User: The target is a type II toxin-antitoxin system RelE/ParE family toxin. How does the starting nanobody sit on it?

Target: MYSVELSQRAQKFLEKLDNHLRERIEERLRKLEENPVPKDVKFIDRANGYKVFRYRIGDYRTLYKVKESEKIVLIAKIDKRPRVYSK

Starting nanobody: DVQLVESGGGLVQPGGSLRLSCAASGFTSNNYVVGWFRQAPGKEREFIGAIIWRSGLRFYAVSEKGRFTISRDNSKNTLYLQMNSLRPEDTAVYYCAADRSPQGIGNNPSYWGQGTLVTVSS

A model of the two together, with the target as the first chain:
């Protein structure tokens, strides 16, 4: 079973969200501990030997790395999808 | 009320391992963040890392070098700090701390345990 860790960038992003939204995102990320590559993620690239995936959670995108030897899923970045014509 | 009680401190030889426990009670909200600090003699208190209570997601201080692992046991409301490859400079009083706000744990957490002493020495 994997451990899910937040980068400092990802943790700071989550801290500024409303509690309900933050909790919803956190619950989705927690499930990566049992399955680090669910069917609804997209493989993006390989960085420094680690596989990098994009995981869409509602209006948010998460980039994460799977450190297979350490059994760690590192949440590298979370951001909100840009909106067009939503001014 | 939130109460935090640390245990598991003691004397350990360099290179050894030790697991600290923090028994937590009084949490009625899933917004608490609970974590570990330490204070070596003559030094300022230092953040080690924390766990988001509801989700189990963890984060560590930037200076943390990977020898310490935070975990929890949901059934016992207990936070753990597993310390490996201990060195004399790890000698400190270790504190469990919590905050109701995710923004507070790394700065000035609202709740503190009384601490447990860890001594790393031959």
């Amino acid at each position: 079973m994997y451990s899910v860790e937040l980068s400092q960038r990802a943790q700071k992003f989550l801290e500024k969200l409303d509690n309900h939204l933050r909790e919803r995102i956190e619950e989705r990320l927690r499930k990566l501990e049992e399955n680090p590559v669910p069917k609804d993620v997209k493989f993006i690239d390989r960085a420094n030997g680690y596989k990098v995936f994009r995981y869409r959670i509602g209006d948010y995108r998460t980039l994460y790395k799977v450190k297979e030897s350490e059994k760690i899923v590192l949440i590298a970045k979370i951001d909100k999808r840009p909106r067009v014509y939503s001014k | 009320d939130v109460q935090l009680v640390e245990s598991g401190g003691g004397l350990v030889q360099p290179g050894g391992s030790l697991r600290l426990s923090c028994a937590a009670s009084g949490f009625t909200s899933n917004n608490y963040v609970v974590g570990w600090f330490r204070q070596a003699p003559g030094k300022e208190r230092e953040f080690i890392g924390a766990i988001i209570w509801r989700s189990g997601l963890r984060f560590y201080a930037v200076s943390e070098k990977g020898r310490f692992t935070i975990s929890r046991d949901n059934s016992k409301n207990t936070l753990y700090l597993q310390m490996n490859s201990l060195r004399p400079e790890d000698t400190a009083v270790y504190y469990c701390a919590a905050d109701r706000s995710p923004q507070g744990i790394g700065n000035n957490p609202s709740y503190w345990g009384q601490g447990t002493l860890v001594t790393v020495s031959s």

Model: Mostly through CDR2. With each chain numbered sequentially, binder R58 pairs its backbone with a target strand at L6, while binder I52, R54, S55 and L57 meet the helical surface carrying target E23, E26 and R30. Binder F59 and framework residues Y60 and V62 cover the target from E5 to Q11, and CDR3 reaches target E15. All structures and binding outcomes here are computer predictions, not measurements.

User: What does R54E do?

Model: Binder R54 forms a salt bridge with target E23. Reversing its charge is predicted to be deleterious. The mutant has no reliable pose, but repulsion between the glutamates is a likely cause. The starting design remains the parent, meaning the best design so far, from which each mutant is made.

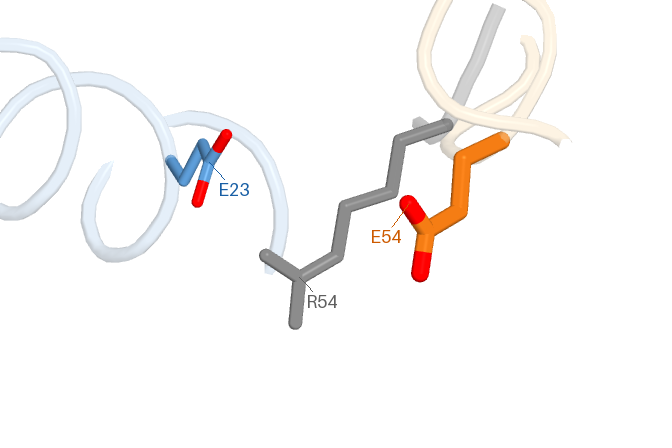
R54E beside target E23, with the old side chain gray, the new one orange and target residues blue. Here and below, any dashes link polar atoms that lie close in one sampled model; the description keeps to bonds found in a majority of the models.

User: What about S55D/R58Y/P102L?

Model: S55 rests on target E26, R58 hydrogen-bonds to target S3 and L6, and P102 touches target E15. The modelled interface deteriorates, and the placement is uncertain. An aspartate near target E26 may be unwelcome, but no single replacement can be blamed.

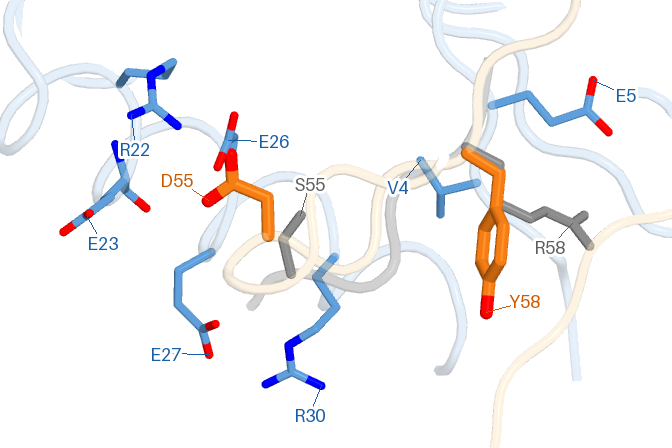
R58Y and S55D, overlaid on the parent's pose, with target V4, E5, R22, E23, E26, E27 and R30.

User: And Q103D, in CDR3?

Model: Q103 lies against target E15. The replacement is predicted to be deleterious. No dependable pose emerges, though putting an acid beside that glutamate is plausibly the cost.

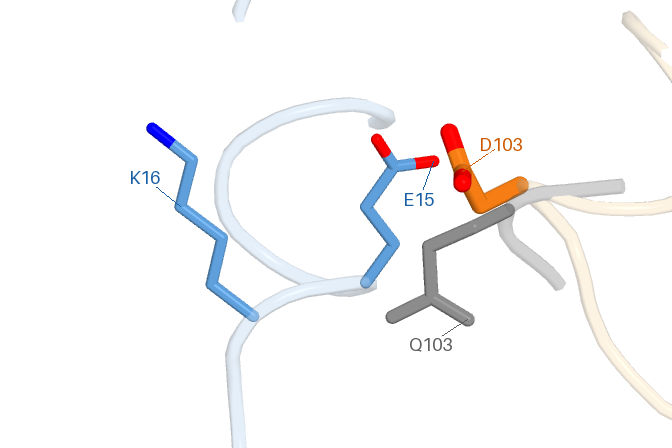
Q103D with target E15 and K16.

User: How does P102D compare?

Model: P102 also leans on target E15, and this replacement is predicted to be neutral, so the parent stays. D102 only grazes target E15, N19 and R22, and binder Q103 loses its contact with E15. The proline may contribute little to begin with.

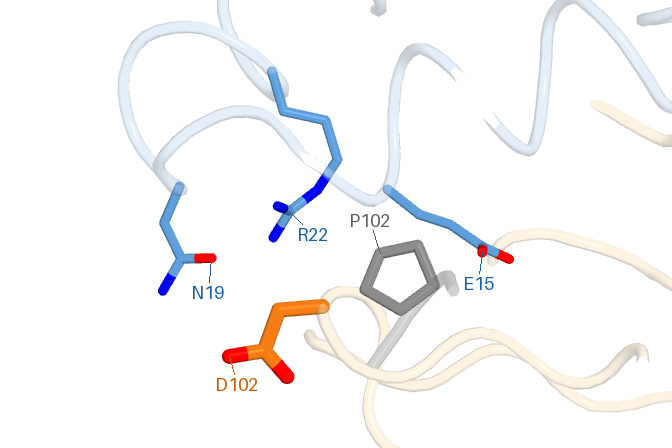
P102D with target E15, N19 and R22, the parent overlaid on the mutant's pose.

User: What happens with L57Y?

Model: L57, in CDR2, nestles among target V4, L6, E26 and R30, between strand and helix. With tyrosine the modelled interface deteriorates. The mutant cannot be placed with confidence; a rigid ring may fit this partly hydrophobic space poorly.

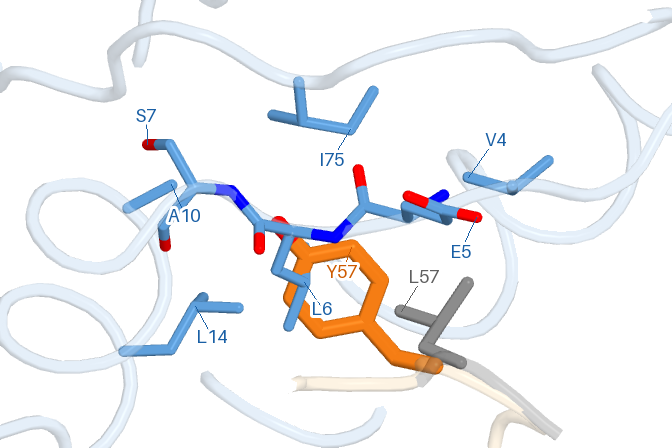
L57Y, overlaid on the parent's pose, with target V4, E5, L6, S7, A10, L14 and I75.

User: Does N31S matter?

Model: N31, in CDR1, just brushes target N19, R22 and E23. Serine is predicted to be neutral and is not kept. Its pose is uncertain, but the result suits a position at the rim of the interface.

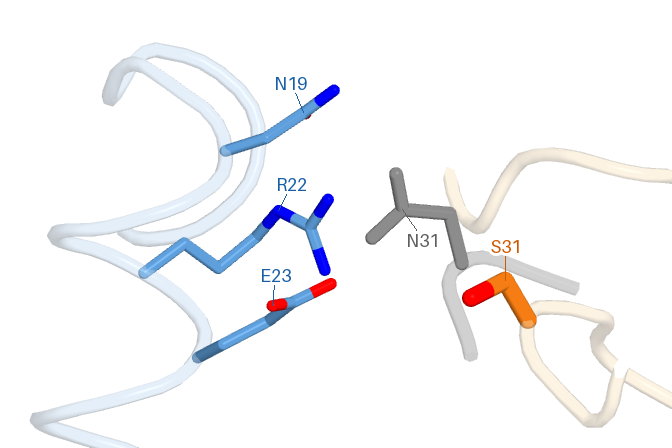
N31S with target N19, R22 and E23.

User: What about S55V?

Model: S55 sits against target E26. The modelled interface improves greatly, and this mutant becomes the parent. V55 contacts both target E26 and R30, while binder R54 gains salt bridges to target E26 and E27. Valine probably covers the carbon stems of those charged side chains and may help position the neighbouring arginine.

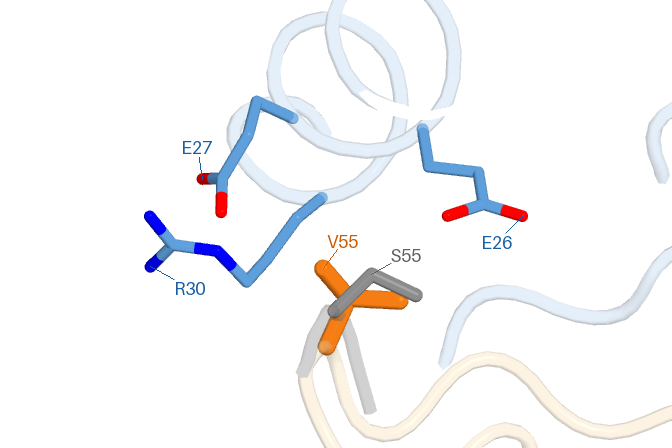
S55V with target E26, E27 and R30.

User: And V55L?

Model: V55 lies across target E26 and R30. Leucine is predicted to be strongly deleterious, with no trustworthy pose. Hydrophobicity alone seems insufficient, and valine's compact shape, branched close to the backbone, may be what matters.

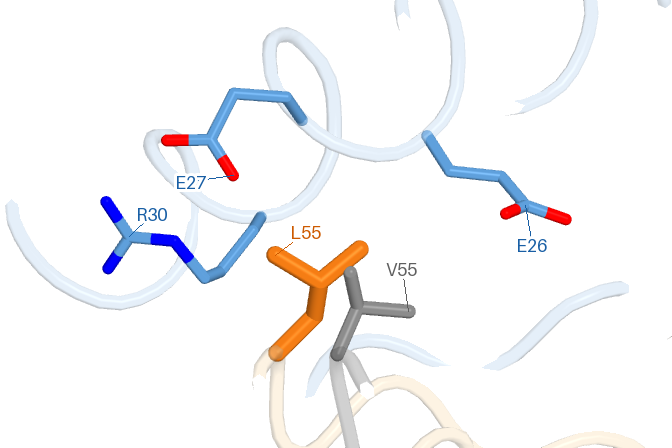
V55L with target E26, E27 and R30.

User: How does R54Y/F59I/Q103H fare?

Model: R54 now touches target E23 and pairs with E26 and E27, F59 covers target L6 and Q11, and Q103 skims target E15. The modelled interface deteriorates sharply, leaving the pose unresolved. Losing the charge or the phenyl ring could each hurt, but the effects cannot be separated here.

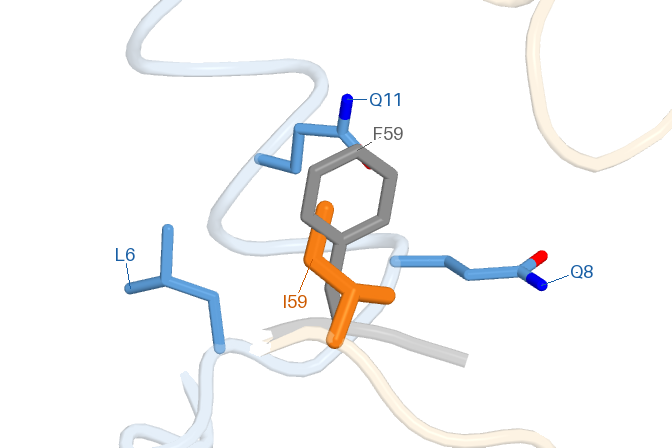
F59I with target L6, Q8 and Q11.

User: What does I52T do?

Model: I52, in CDR2, presses on target E26. Threonine is predicted to be deleterious. It still meets E26, and binder V55 gains a backbone hydrogen bond to target R30. However, binder R54 loses its salt bridge to target E26, R58 its backbone pairing with target V4, and V62 its contact with target Q8. That suggests isoleucine helps seat the wider interface.

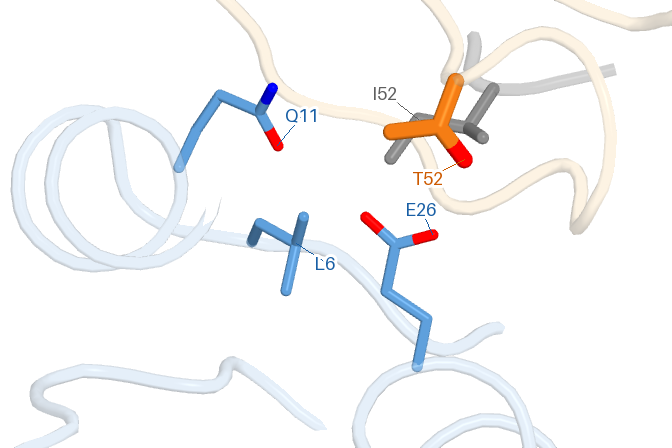
I52T with target L6, Q11 and E26.

User: And R54S?

Model: R54 engages target E23, E26 and E27. The modelled interface deteriorates with serine, which makes no lasting contact with the target. It presumably lacks both the reach and the charge for this acidic patch.

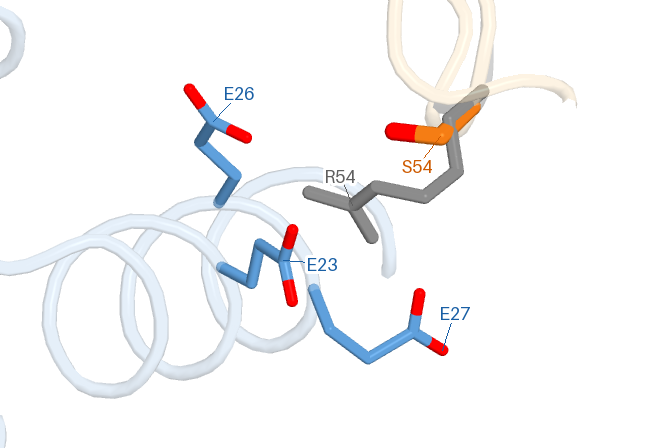
R54S with target E23, E26 and E27.

User: What about V55Y?

Model: V55 contacts target E26 and R30, and tyrosine in its place is predicted to be deleterious. Y55 spreads over target E23, E26, E27 and R30, but binder R54 loses its hold on those glutamates. The ring appears to gain packing by displacing its neighbour's salt bridges.

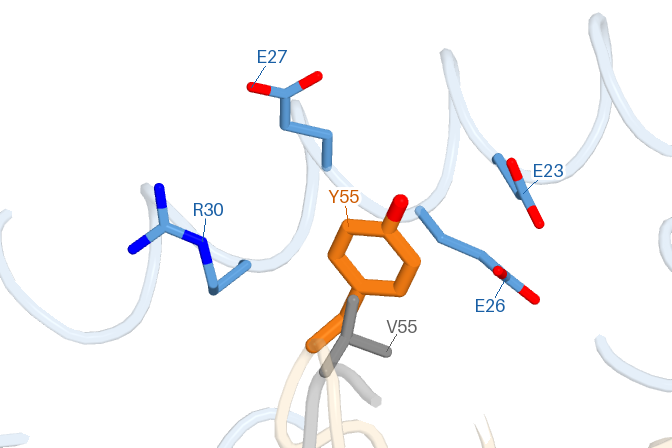
V55Y with target E23, E26, E27 and R30.

User: How does P102I turn out?

Model: In this parent, P102 rests on target R22. Isoleucine is predicted to be beneficial and is carried forward. I102 lies against target E15, and binder Y60 gains a backbone hydrogen bond to target Q8. A larger nonpolar side chain, or release from proline's backbone constraint, may let the binder settle better.

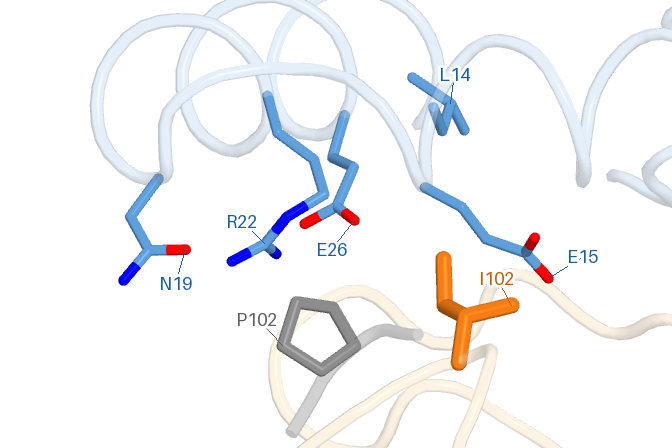
P102I with target L14, E15, N19, R22 and E26.

User: What happens with R58D?

Model: R58 pairs its backbone with target V4 and L6 and touches target E5. The modelled interface deteriorates severely, and no reliable pose remains. Even where the backbone makes the hydrogen bonds, the side chain can matter: aspartate is a poor strand former and might also repel E5.

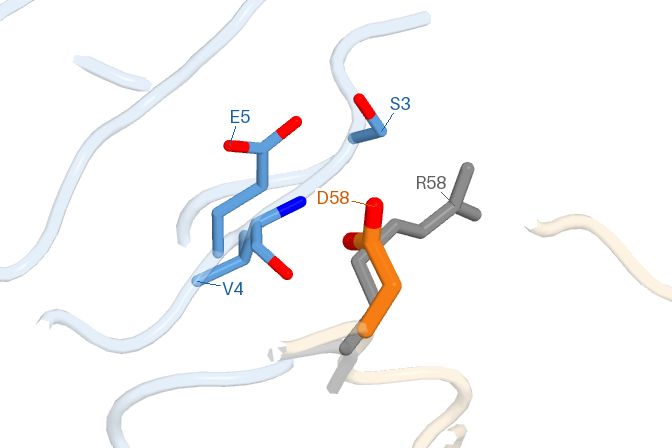
R58D, overlaid on the parent's pose, with target S3, V4 and E5.

User: And I52H?

Model: I52 still abuts target E26. Histidine is predicted to be strongly deleterious. Its contacts are uncertain, but a flat, polar ring is probably a poor substitute for isoleucine's aliphatic shape.

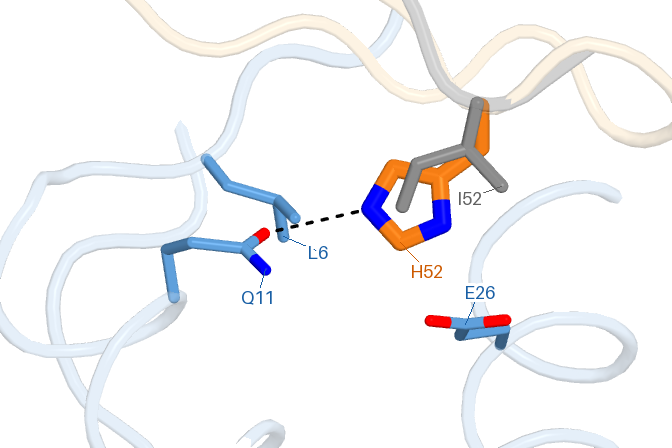
I52H with target L6, Q11 and E26.

User: What does F59S do?

Model: F59, in CDR2, lies over target L6 and Q11. The modelled interface deteriorates greatly. S59 hydrogen-bonds to target Q11 and binder R58 gains a hydrogen bond to target S3, while binder V62 leaves target Q8. The new polar contacts apparently cannot make up for uncovering the target's leucine.

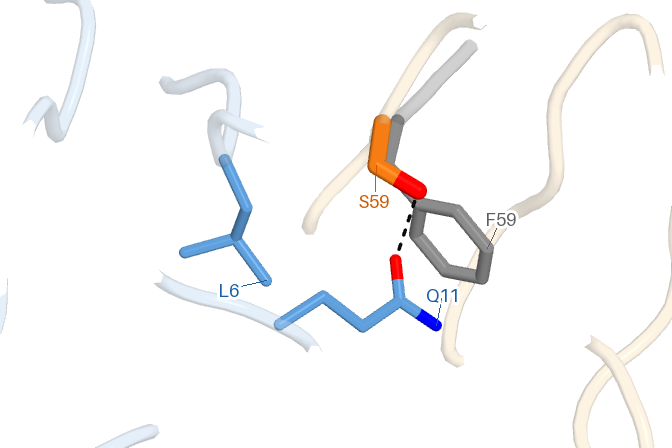
F59S with target L6 and Q11.

User: What about I52V?

Model: This trims one carbon from the side chain that meets target E26. It is predicted to be strongly deleterious. V52 hardly reaches E26, suggesting that isoleucine's full shape matters, although the contacts do not explain why similarly sized threonine costs less in an earlier parent.

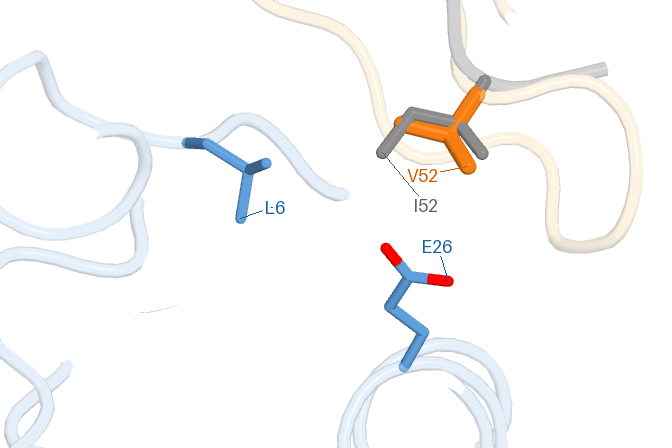
I52V with target L6 and E26.

User: How does G106K fare?

Model: G106, in CDR3, has no persistent contact with the target. The modelled interface improves, and the lysine joins the parent. K106 hydrogen-bonds to target Q11 and forms a salt bridge with target E15. Its long, positive side chain likely spans a gap that glycine leaves empty.

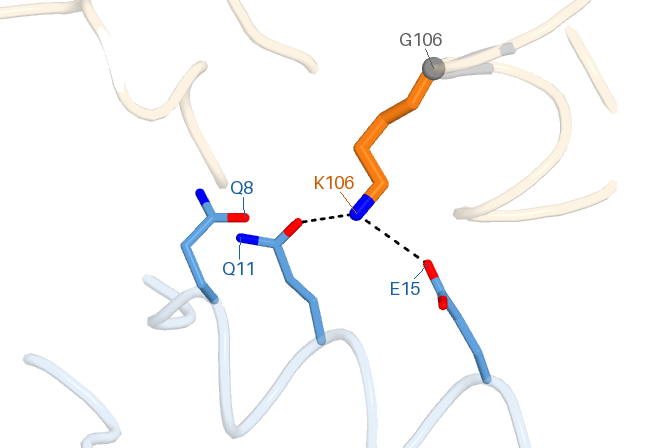
G106K with target Q8, Q11 and E15.

User: And L57I/R58K/I102M?

Model: L57 sits among target V4, L6, E26 and L29, R58 touches target S3 and pairs with V4 and L6, and I102 meets target E15. The combination is predicted to be beneficial and is kept. I57 has the same partners, K58 retains the backbone pairing and hydrogen-bonds to target S3, and M102 reaches target L14 as well as E15. The fit may be closer, but no replacement can be credited alone.

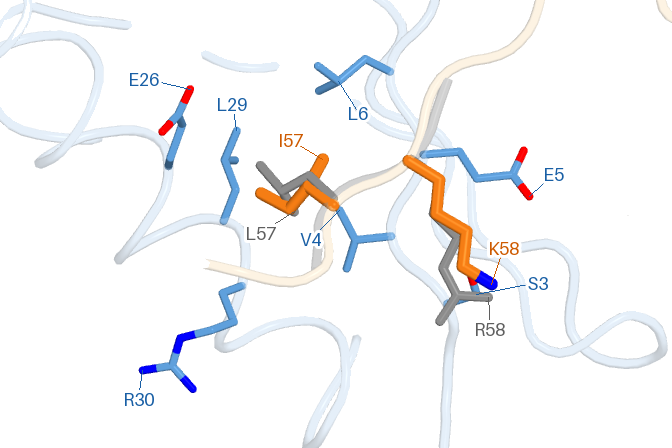
L57I and R58K with target S3, V4, E5, L6, E26, L29 and R30.

User: Which design ranks highest overall?

Model: The one carrying S55V/L57I/R58K/P102M/G106K, whose interface is confidently modelled and predicted to be far better than the starting design's.

Its sequence: DVQLVESGGGLVQPGGSLRLSCAASGFTSNNYVVGWFRQAPGKEREFIGAIIWRVGIKFYAVSEKGRFTISRDNSKNTLYLQMNSLRPEDTAVYYCAADRSMQGIKNNPSYWGQGTLVTVSS

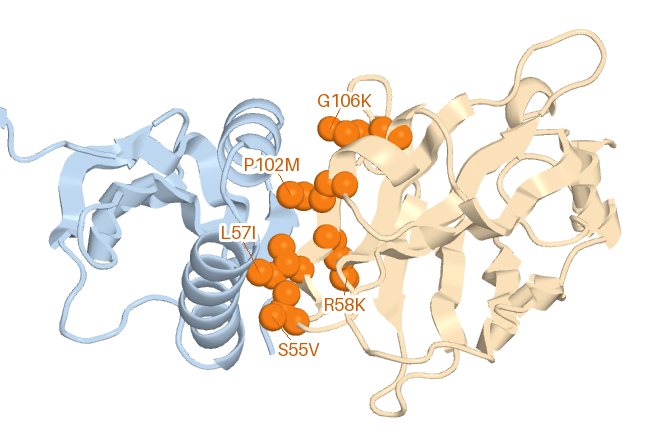
The whole final complex, with the target pale blue, the binder pale orange and side chains that differ from the start as orange spheres.

User: What does this target want from a binder?

Model: The predictions favor a CDR2 that engages both the target's strand and its acidic helix. Against the helix, that means binder I52 on target E26, a long positive R54 for target E23, E26 and E27, and a compact V55 beside it. Aliphatic leucine or isoleucine suits binder position 57, between helix and strand. Arginine or lysine at 58 supports backbone pairing with target V4 and L6, and F59 covers target L6 and Q11. Framework Y60 and V62 extend the contact to target E5 and Q8, though no mutant tests them.

In CDR3, the predictions favor isoleucine or methionine at 102, near target L14 and E15, and lysine at 106 for target Q11 and E15.

They disfavor acids at binder positions 54, 58 and 103, serine at 54 or 59, leucine or tyrosine at 55, tyrosine at 57, and threonine, histidine or even valine at 52. A new contact is best judged by what the neighbouring residues lose to make room for it.